Biochemist: The target is the enzyme 4-hydroxy-4-methyl-2-oxoglutarate aldolase, with this sequence: MVKTADLCDDYADELTLCRMELKSFGGKKQFEGPISTVKVFEDNVLVKESLKTIPEGHVLVVDGGGSKNCALVGDLLGAIAEERKIAGIIVNGCVRDTAELATQNIGVLALGSNPFKSIKKGEGERDIPVNFGDAAFVPGHYVYADEDGVVVAEQKL

The starting design is a 66-residue minibinder: SEEEAERLFDKLIRNADDLDDEDMFEILRHRLSKEEAEELLARIKEELRERRRRGGGHSGFRRRRR

Folding the sequences together gives this model.
Amino acid sequence: MVKTADLCDDYADELTLCRMELKSFGGKKQFEGPISTVKVFEDNVLVKESLKTIPEGHVLVVDGGGSKNCALVGDLLGAIAEERKIAGIIVNGCVRDTAELATQNIGVLALGSNPFKSIKKGEGERDIPVNFGDAAFVPGHYVYADEDGVVVAEQKL
Amino acid sequence: SEEEAERLFDKLIRNADDLDDEDMFEILRHRLSKEEAEELLARIKEELRERRRRGGGHSGFRRRRR
């Protein structure tokens, strides 16, 4: 993968920076892929369904509304994502089982960790644009992530 | 490994209400061969049936497997 700094040097007008401070929890610090989305609030049922159904190589962007009251992704969902060769998961919210997530060959970015699991009512919406960090994550657009940050483009550059 | 399989068994039992059989199989297959995953899934399902028979699913103390 090309570094985000180099991409920004070459394609500044085609990239938007996600300005949310996200921490890396997965085994991959650098990842990219087409965007799939899900919007939830403290309920990870649709997060699991997304990881089971989105195409291989996609990055799932989870807008959890910024809640730090529970985790939306743990090592079991990470295992599903790794088995299905999902490139990464970006969470506007928290994760858990971080020691285990760090061993999995996927990118995982989140606001932080929380050992409590989510509720399971199945509310939320998949495959819509989600917005956080002054960036829009649109299904079918493309995201690049590394140690310097997260940038979004309308297509793979 | 046998140790990893035991950890997965316990974790899947603990989280069984949140997972269907396909979820459990995918998780098991990530670390285990197809045959091992099928065997362990069958054991998980039998354990859950036994816990239901003993009335232990909601109110029971979960027995620790080796």

What does the site look like?

Structural biologist: It is mostly helical. The target offers hydrophobic Leu76, Leu77, Ala79 and Ile80, basic residues including Lys48, Lys52 and Lys117, and acidic ones including Asp75, Glu82 and Asp97. All structures and binding outcomes here are computed, not measured.

Biochemist: Is binding predicted to stay intact with binder Glu22 to Pro?

Structural biologist: No, the prediction is that it suffers. Glu22, in the binder's second helix, forms a salt bridge with target Lys52. The proline design cannot be placed reliably, so its contacts are unknown. Proline lacks a backbone amide hydrogen and may disturb the helix.

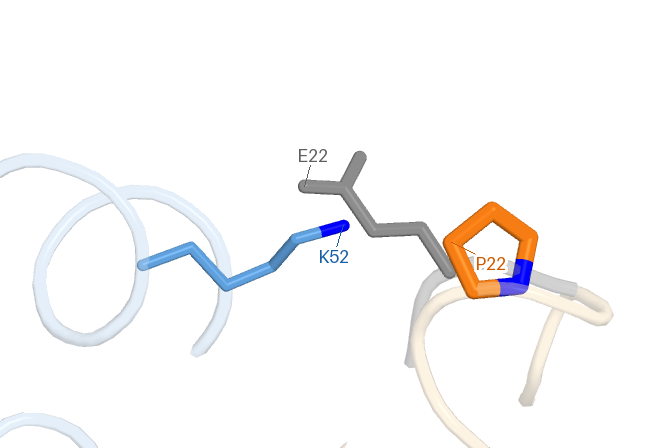
Binder Glu22 to Pro near target Lys52, with the old side chain gray, the new one orange and target residues blue. Here and below, any dashes link polar atoms that lie close in one sampled model; the discussion ignores those that don't recur across predictions.

Biochemist: Does predicted binding go down after His30 to Asn?

Structural biologist: It goes up instead, and this becomes the running best. In the second helix, His30 lies against target Ala79 and Glu82 and hydrogen-bonds to the latter. Asparagine keeps that bond and the Ala79 contact, so a smaller polar group may simply fit more comfortably.

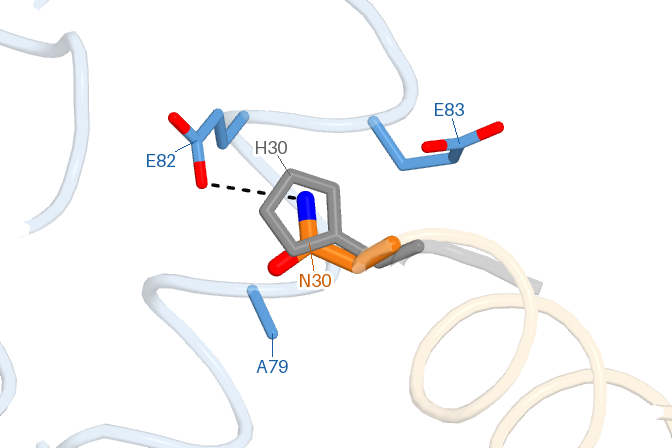
Binder His30 to Asn, with target Ala79, Glu82 and Glu83.

Biochemist: In the model, does Leu12 to Tyr tighten or loosen the complex?

Structural biologist: It loosens the modelled complex greatly. Leu12, in the binder's first helix, rests against target Leu76. The tyrosine design has no trustworthy placement, so I can only suggest that its large, hydroxyl-bearing ring is hard to accommodate.

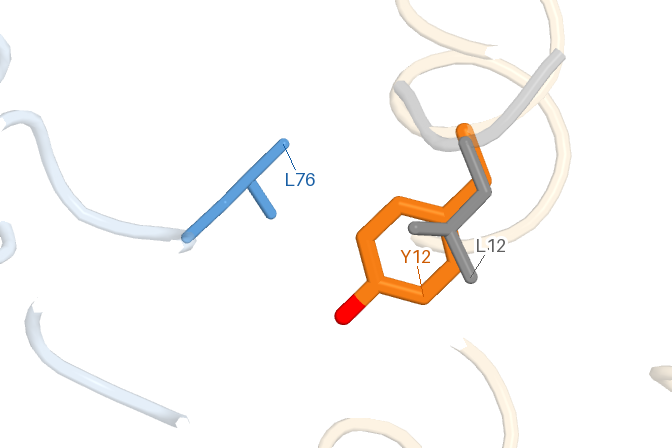
Binder Leu12 to Tyr, with target Leu76.

Biochemist: Does Leu19 to Phe cost us any predicted binding?

Structural biologist: No, it gains predicted binding and joins Asn30 in the running best. From the loop between the binder's helices, leucine only grazes target Lys48 and Leu76. Phenylalanine settles against both and reaches Leu77, probably filling hydrophobic space that leucine leaves open. Elsewhere, binder Arg7 gains a salt bridge to target Asp75, Asn15 a hydrogen bond to target Lys117, and Asn30 closer contact with target Glu82.

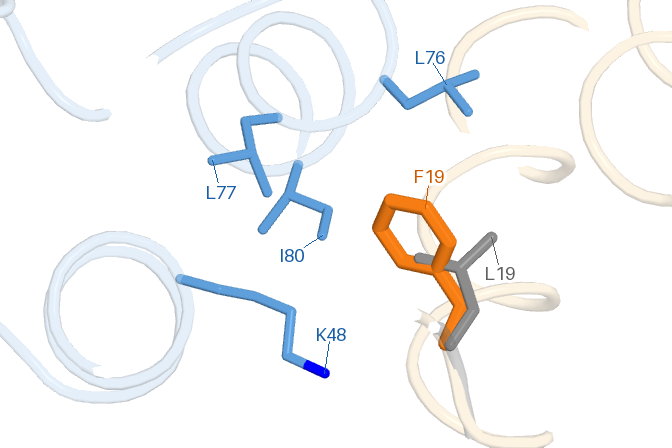
Binder Leu19 to Phe, with target Lys48, Leu76, Leu77 and Ile80.

Biochemist: Would swapping the running best for an Asn30 to His design improve our hit?

Structural biologist: No, that is a large predicted setback. Histidine still meets target Ala79 and Glu82, but asparagine's backbone-mediated hydrogen bond with target Glu83 disappears, as does binder Leu12's contact with target Leu76. The preference for asparagine therefore holds with Phe19 present too.

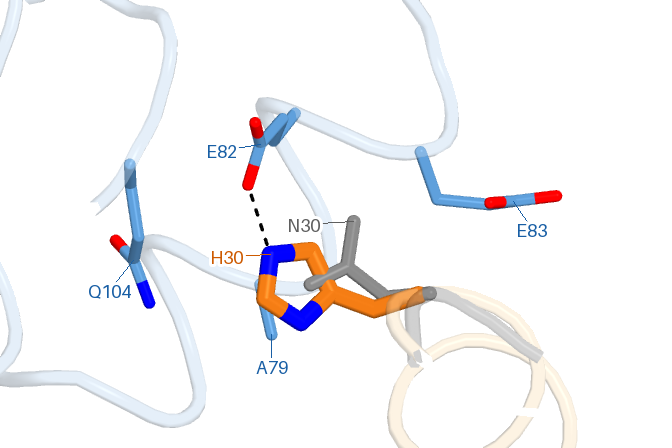
Binder Asn30 to His, with target Ala79, Glu82, Glu83 and Gln104.

Biochemist: Does Arg65 to Leu leave binding intact?

Structural biologist: Yes, predicted binding is essentially untouched, and the running best stands. Neither side chain, out in the binder's C-terminal tail, makes lasting contact with the target.

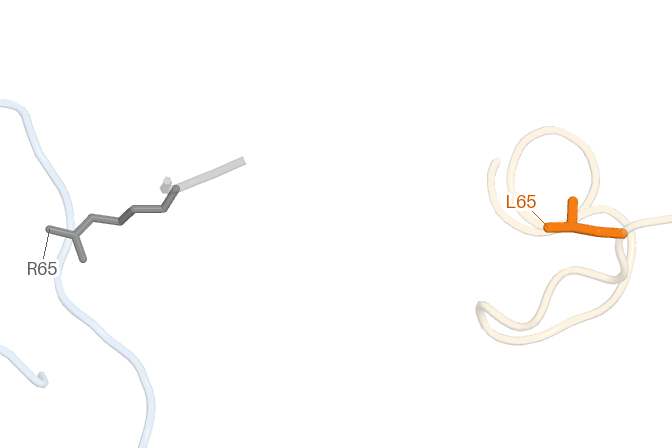
Binder Arg65 to Leu, with the old binder overlaid on the new pose and no target residue near enough to draw.

Biochemist: Does binding drop after Arg31 to Lys?

Structural biologist: No, it stays about level in the prediction, so we keep Arg31. Either positive side chain reaches from the second helix to form a salt bridge with target Glu82. Binder Asn30 adds a hydrogen bond to the backbone of target Ala79, without evident benefit.

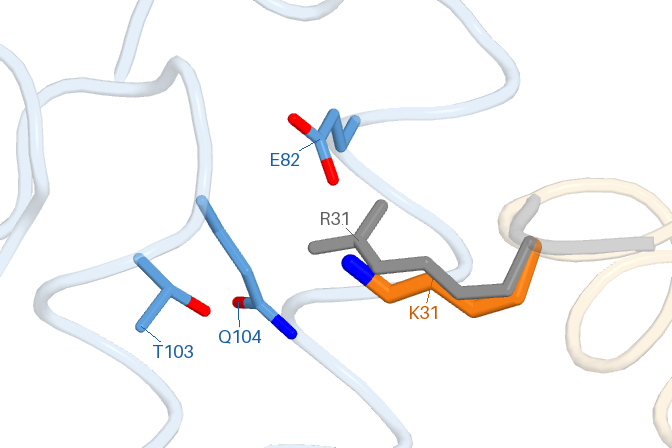
Binder Arg31 to Lys, with target Glu82, Thr103 and Gln104.

Biochemist: Is the modelled complex tighter or looser with Lys11 to Gln?

Structural biologist: Much looser, by the prediction. Lys11, in the first helix, lies against target Asp75 and Leu76 and forms salt bridges with Asp75 and Asp97. Glutamine keeps the Leu76 contact and hydrogen-bonds to Asp75, but has no salt bridges. Binder Leu12 also loses contact with target Leu76, and Asn30 sits less closely against target Glu82. This design alone cannot tell us which loss matters.

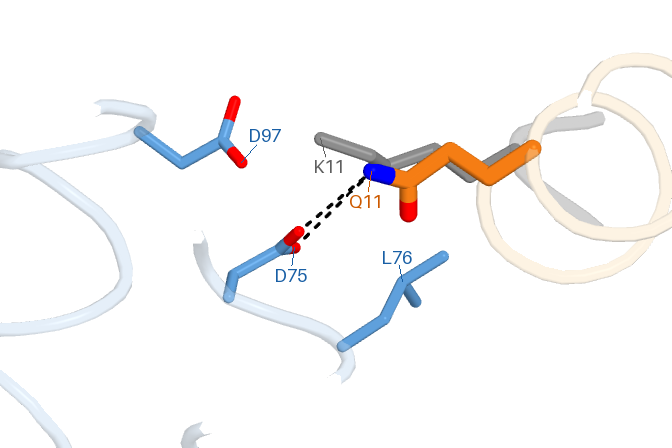
Binder Lys11 to Gln, with target Asp75, Leu76 and Asp97.

Biochemist: Does Lys11 to Leu cost us anything?

Structural biologist: Yes, a great deal of predicted binding is lost. The model finds no dependable arrangement for this complex, so leucine's contacts are unknown. A purely hydrophobic side chain may be ill suited to the spot beside target Asp75 and Asp97.

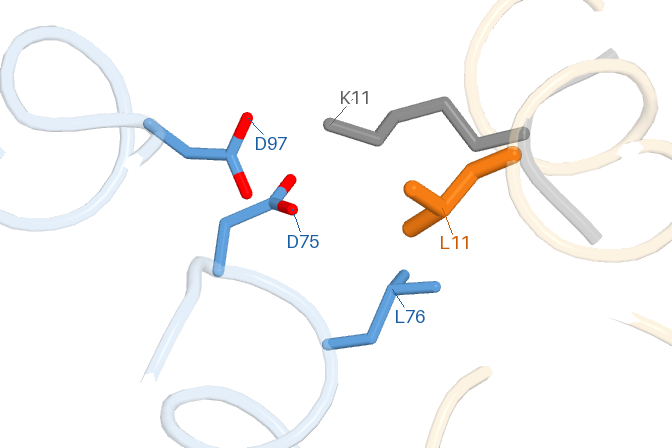
Binder Lys11 to Leu, overlaid on the earlier design's pose, with target Asp75, Leu76 and Asp97.

Biochemist: Would an Asp23 to Glu design improve on the running best?

Structural biologist: No, it is predicted to be a lateral change, so Asp23 stays. Both acids, in the second helix, lie against target Lys48 and Lys52 and form salt bridges with them. The longer glutamate also approaches the like charge of target Glu49. Binder Glu26 gains contact with target Glu83 while Lys11 sits less snugly against target Asp75, with little net effect.

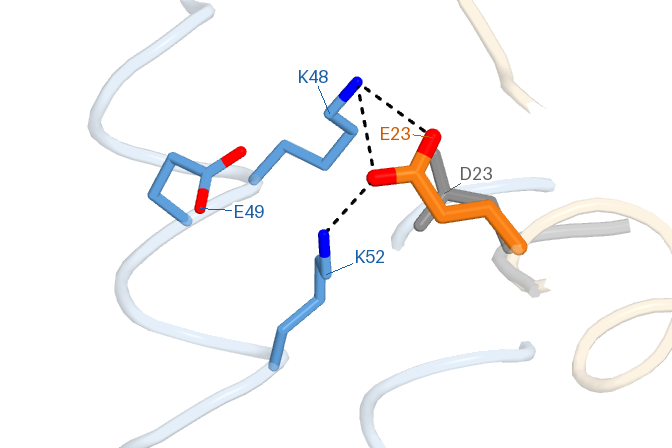
Binder Asp23 to Glu, with target Lys48, Glu49 and Lys52.

Biochemist: Does binding survive Phe19 to Gln intact?

Structural biologist: No, predicted binding is severely impaired. Where the ring presses against target Lys48, Leu76 and Leu77, glutamine merely brushes Lys48, Leu76 and Ile80. Binder Lys11 and Asn30 also lose packing against target Asp75 and Glu82, respectively. A flexible polar side chain seems a poor cover for this hydrophobic patch.

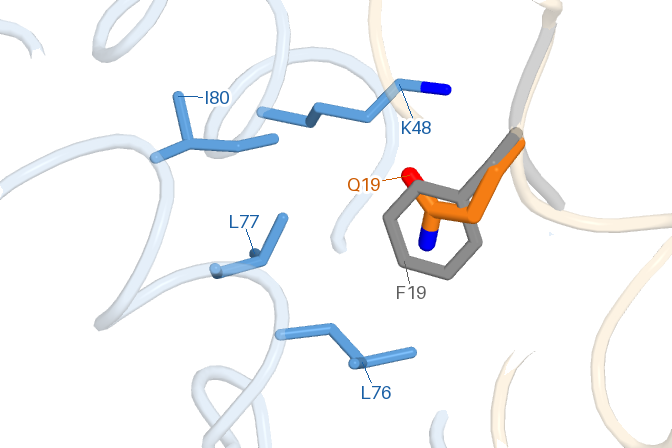
Binder Phe19 to Gln, with target Lys48, Leu76, Leu77 and Ile80.

Biochemist: Does predicted binding fall after Lys11 to Glu?

Structural biologist: No, it stays roughly level, though we retain Lys11. Glutamate keeps the contact with target Leu76 but replaces the salt bridges with a negative charge close to target Asp75 and Asp97. The contacts do not explain why this is tolerated when glutamine and leucine are not. Lost salt bridges alone cannot account for those setbacks.

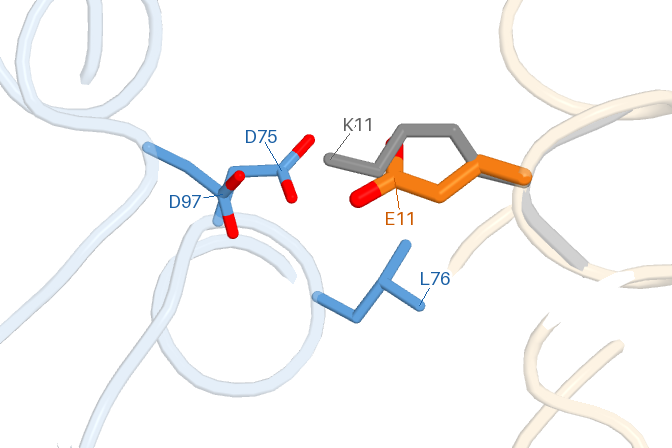
Binder Lys11 to Glu, with target Asp75, Leu76 and Asp97.

Biochemist: Does Phe19 to Trp tighten or loosen the computed complex?

Structural biologist: It loosens the computed complex. Tryptophan keeps target Lys48, Leu76 and Leu77 and adds Ile80, while binder Asn30 gains a hydrogen bond to the backbone of target Ala79. However, binder Leu12, Asp18 and Ile27 lose contact with target Leu76, Lys120 and Ala79, respectively. The bigger ring may nudge its neighbours out of place.

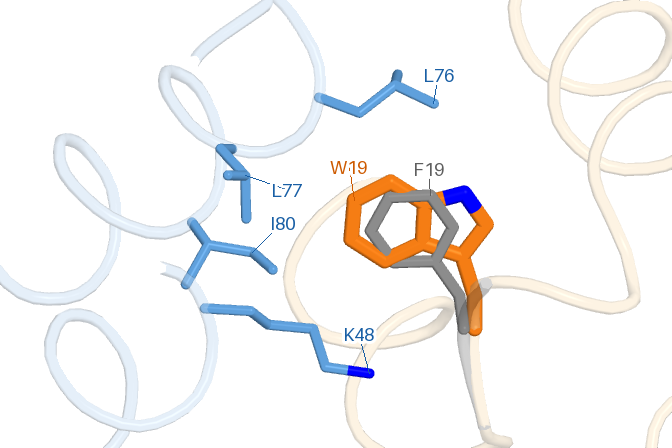
Binder Phe19 to Trp, with target Lys48, Leu76, Leu77 and Ile80.

Biochemist: Is there a binding cost to Glu22 to Phe?

Structural biologist: No, predicted binding holds, and the running best is unchanged. The salt bridge to target Lys52 goes, and the ring finds no consistent partner. That bridge appears dispensable, which suggests that proline's trouble here comes from its effect on the backbone.

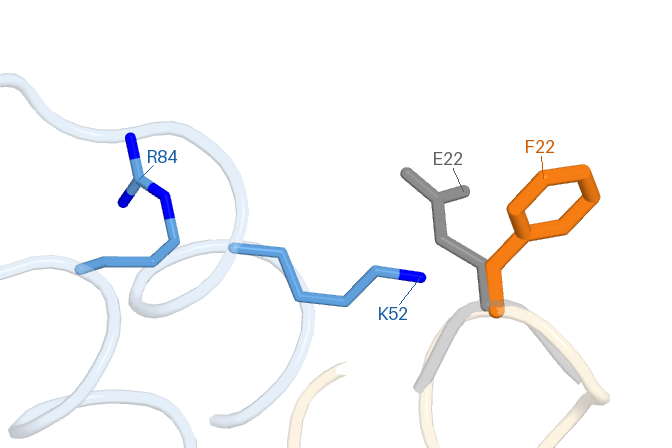
Binder Glu22 to Phe, with target Lys52 and Arg84.

Biochemist: Would an Arg66 to Gln design give us a better hit?

Structural biologist: No, the prediction is a sideways move, and we keep Arg66. This residue ends the binder's tail, and neither side chain stays in touch with the target.

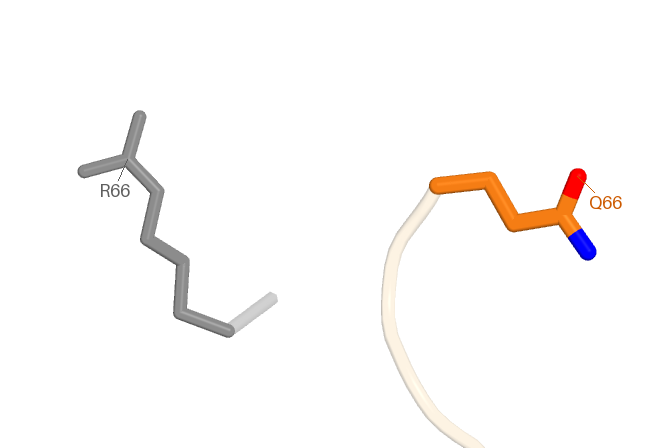
Binder Arg66 to Gln, with the old binder overlaid on the new pose and no target residue within drawing range.

Biochemist: Does Glu26 to Leu leave binding intact?

Structural biologist: Yes, and predicted binding improves, making this the running best. In the second helix, glutamate rests against target Arg84. Leucine instead meets target Ile80 and Lys52, plausibly extending the hydrophobic contact across the isoleucine and the lysine's hydrocarbon stem. Binder Glu22 gains packing against target Lys52, and Asn30 against target Glu83, although Leu12 leaves target Leu76.

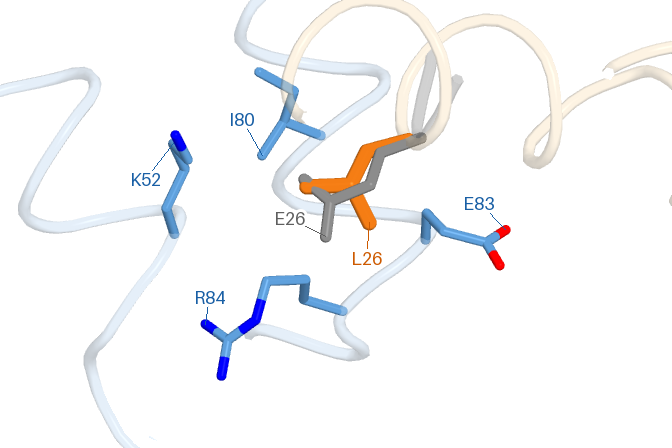
Binder Glu26 to Leu, with target Lys52, Ile80, Glu83 and Arg84.

Biochemist: Which design is best overall?

Structural biologist: The one combining His30 to Asn, Leu19 to Phe and Glu26 to Leu. Its interface is modelled with confidence, and its predicted binding is far better than the starting design's. Its sequence is: SEEEAERLFDKLIRNADDFDDEDMFLILRNRLSKEEAEELLARIKEELRERRRRGGGHSGFRRRRR

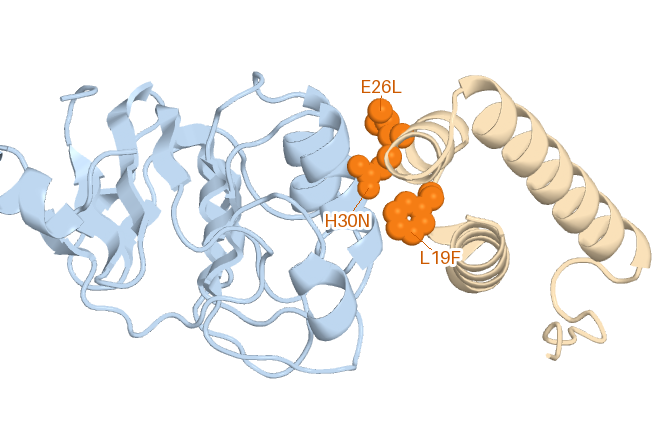
The whole final complex, with the target pale blue, the binder pale orange and side chains that differ from the start as orange spheres.

Biochemist: What does this target want from a binder?

Structural biologist: The predictions favor well-sized hydrophobic side chains at the centre. Binder Phe19 covers target Lys48 and Leu76, Leu26 meets target Lys52 and Ile80, and Ile27, never varied, spans target Leu76, Ala79 and Ile80. At binder position 19, phenylalanine outdoes leucine, glutamine and tryptophan. Position 30 prefers compact, polar asparagine, hydrogen-bonded to target Glu82.

Around that centre, the models pair opposite charges. Binder position 23 takes either acid against target Lys48 and Lys52, and position 31 either arginine or lysine against target Glu82. Binder Arg7, Asp18 and Asp20 form salt bridges with target Asp75, Lys117 and Lys52, respectively, though their importance is untested. Binder Lys11 pairs with target Asp75 and Asp97, yet glutamate does about as well, so a salt bridge in a model is not necessarily required.

In the binder, the predictions argue against glutamine or leucine at 11, tyrosine at 12, glutamine or tryptophan at 19, proline at 22 and histidine at 30. The replacements tried at tail positions 65 and 66 make little predicted difference.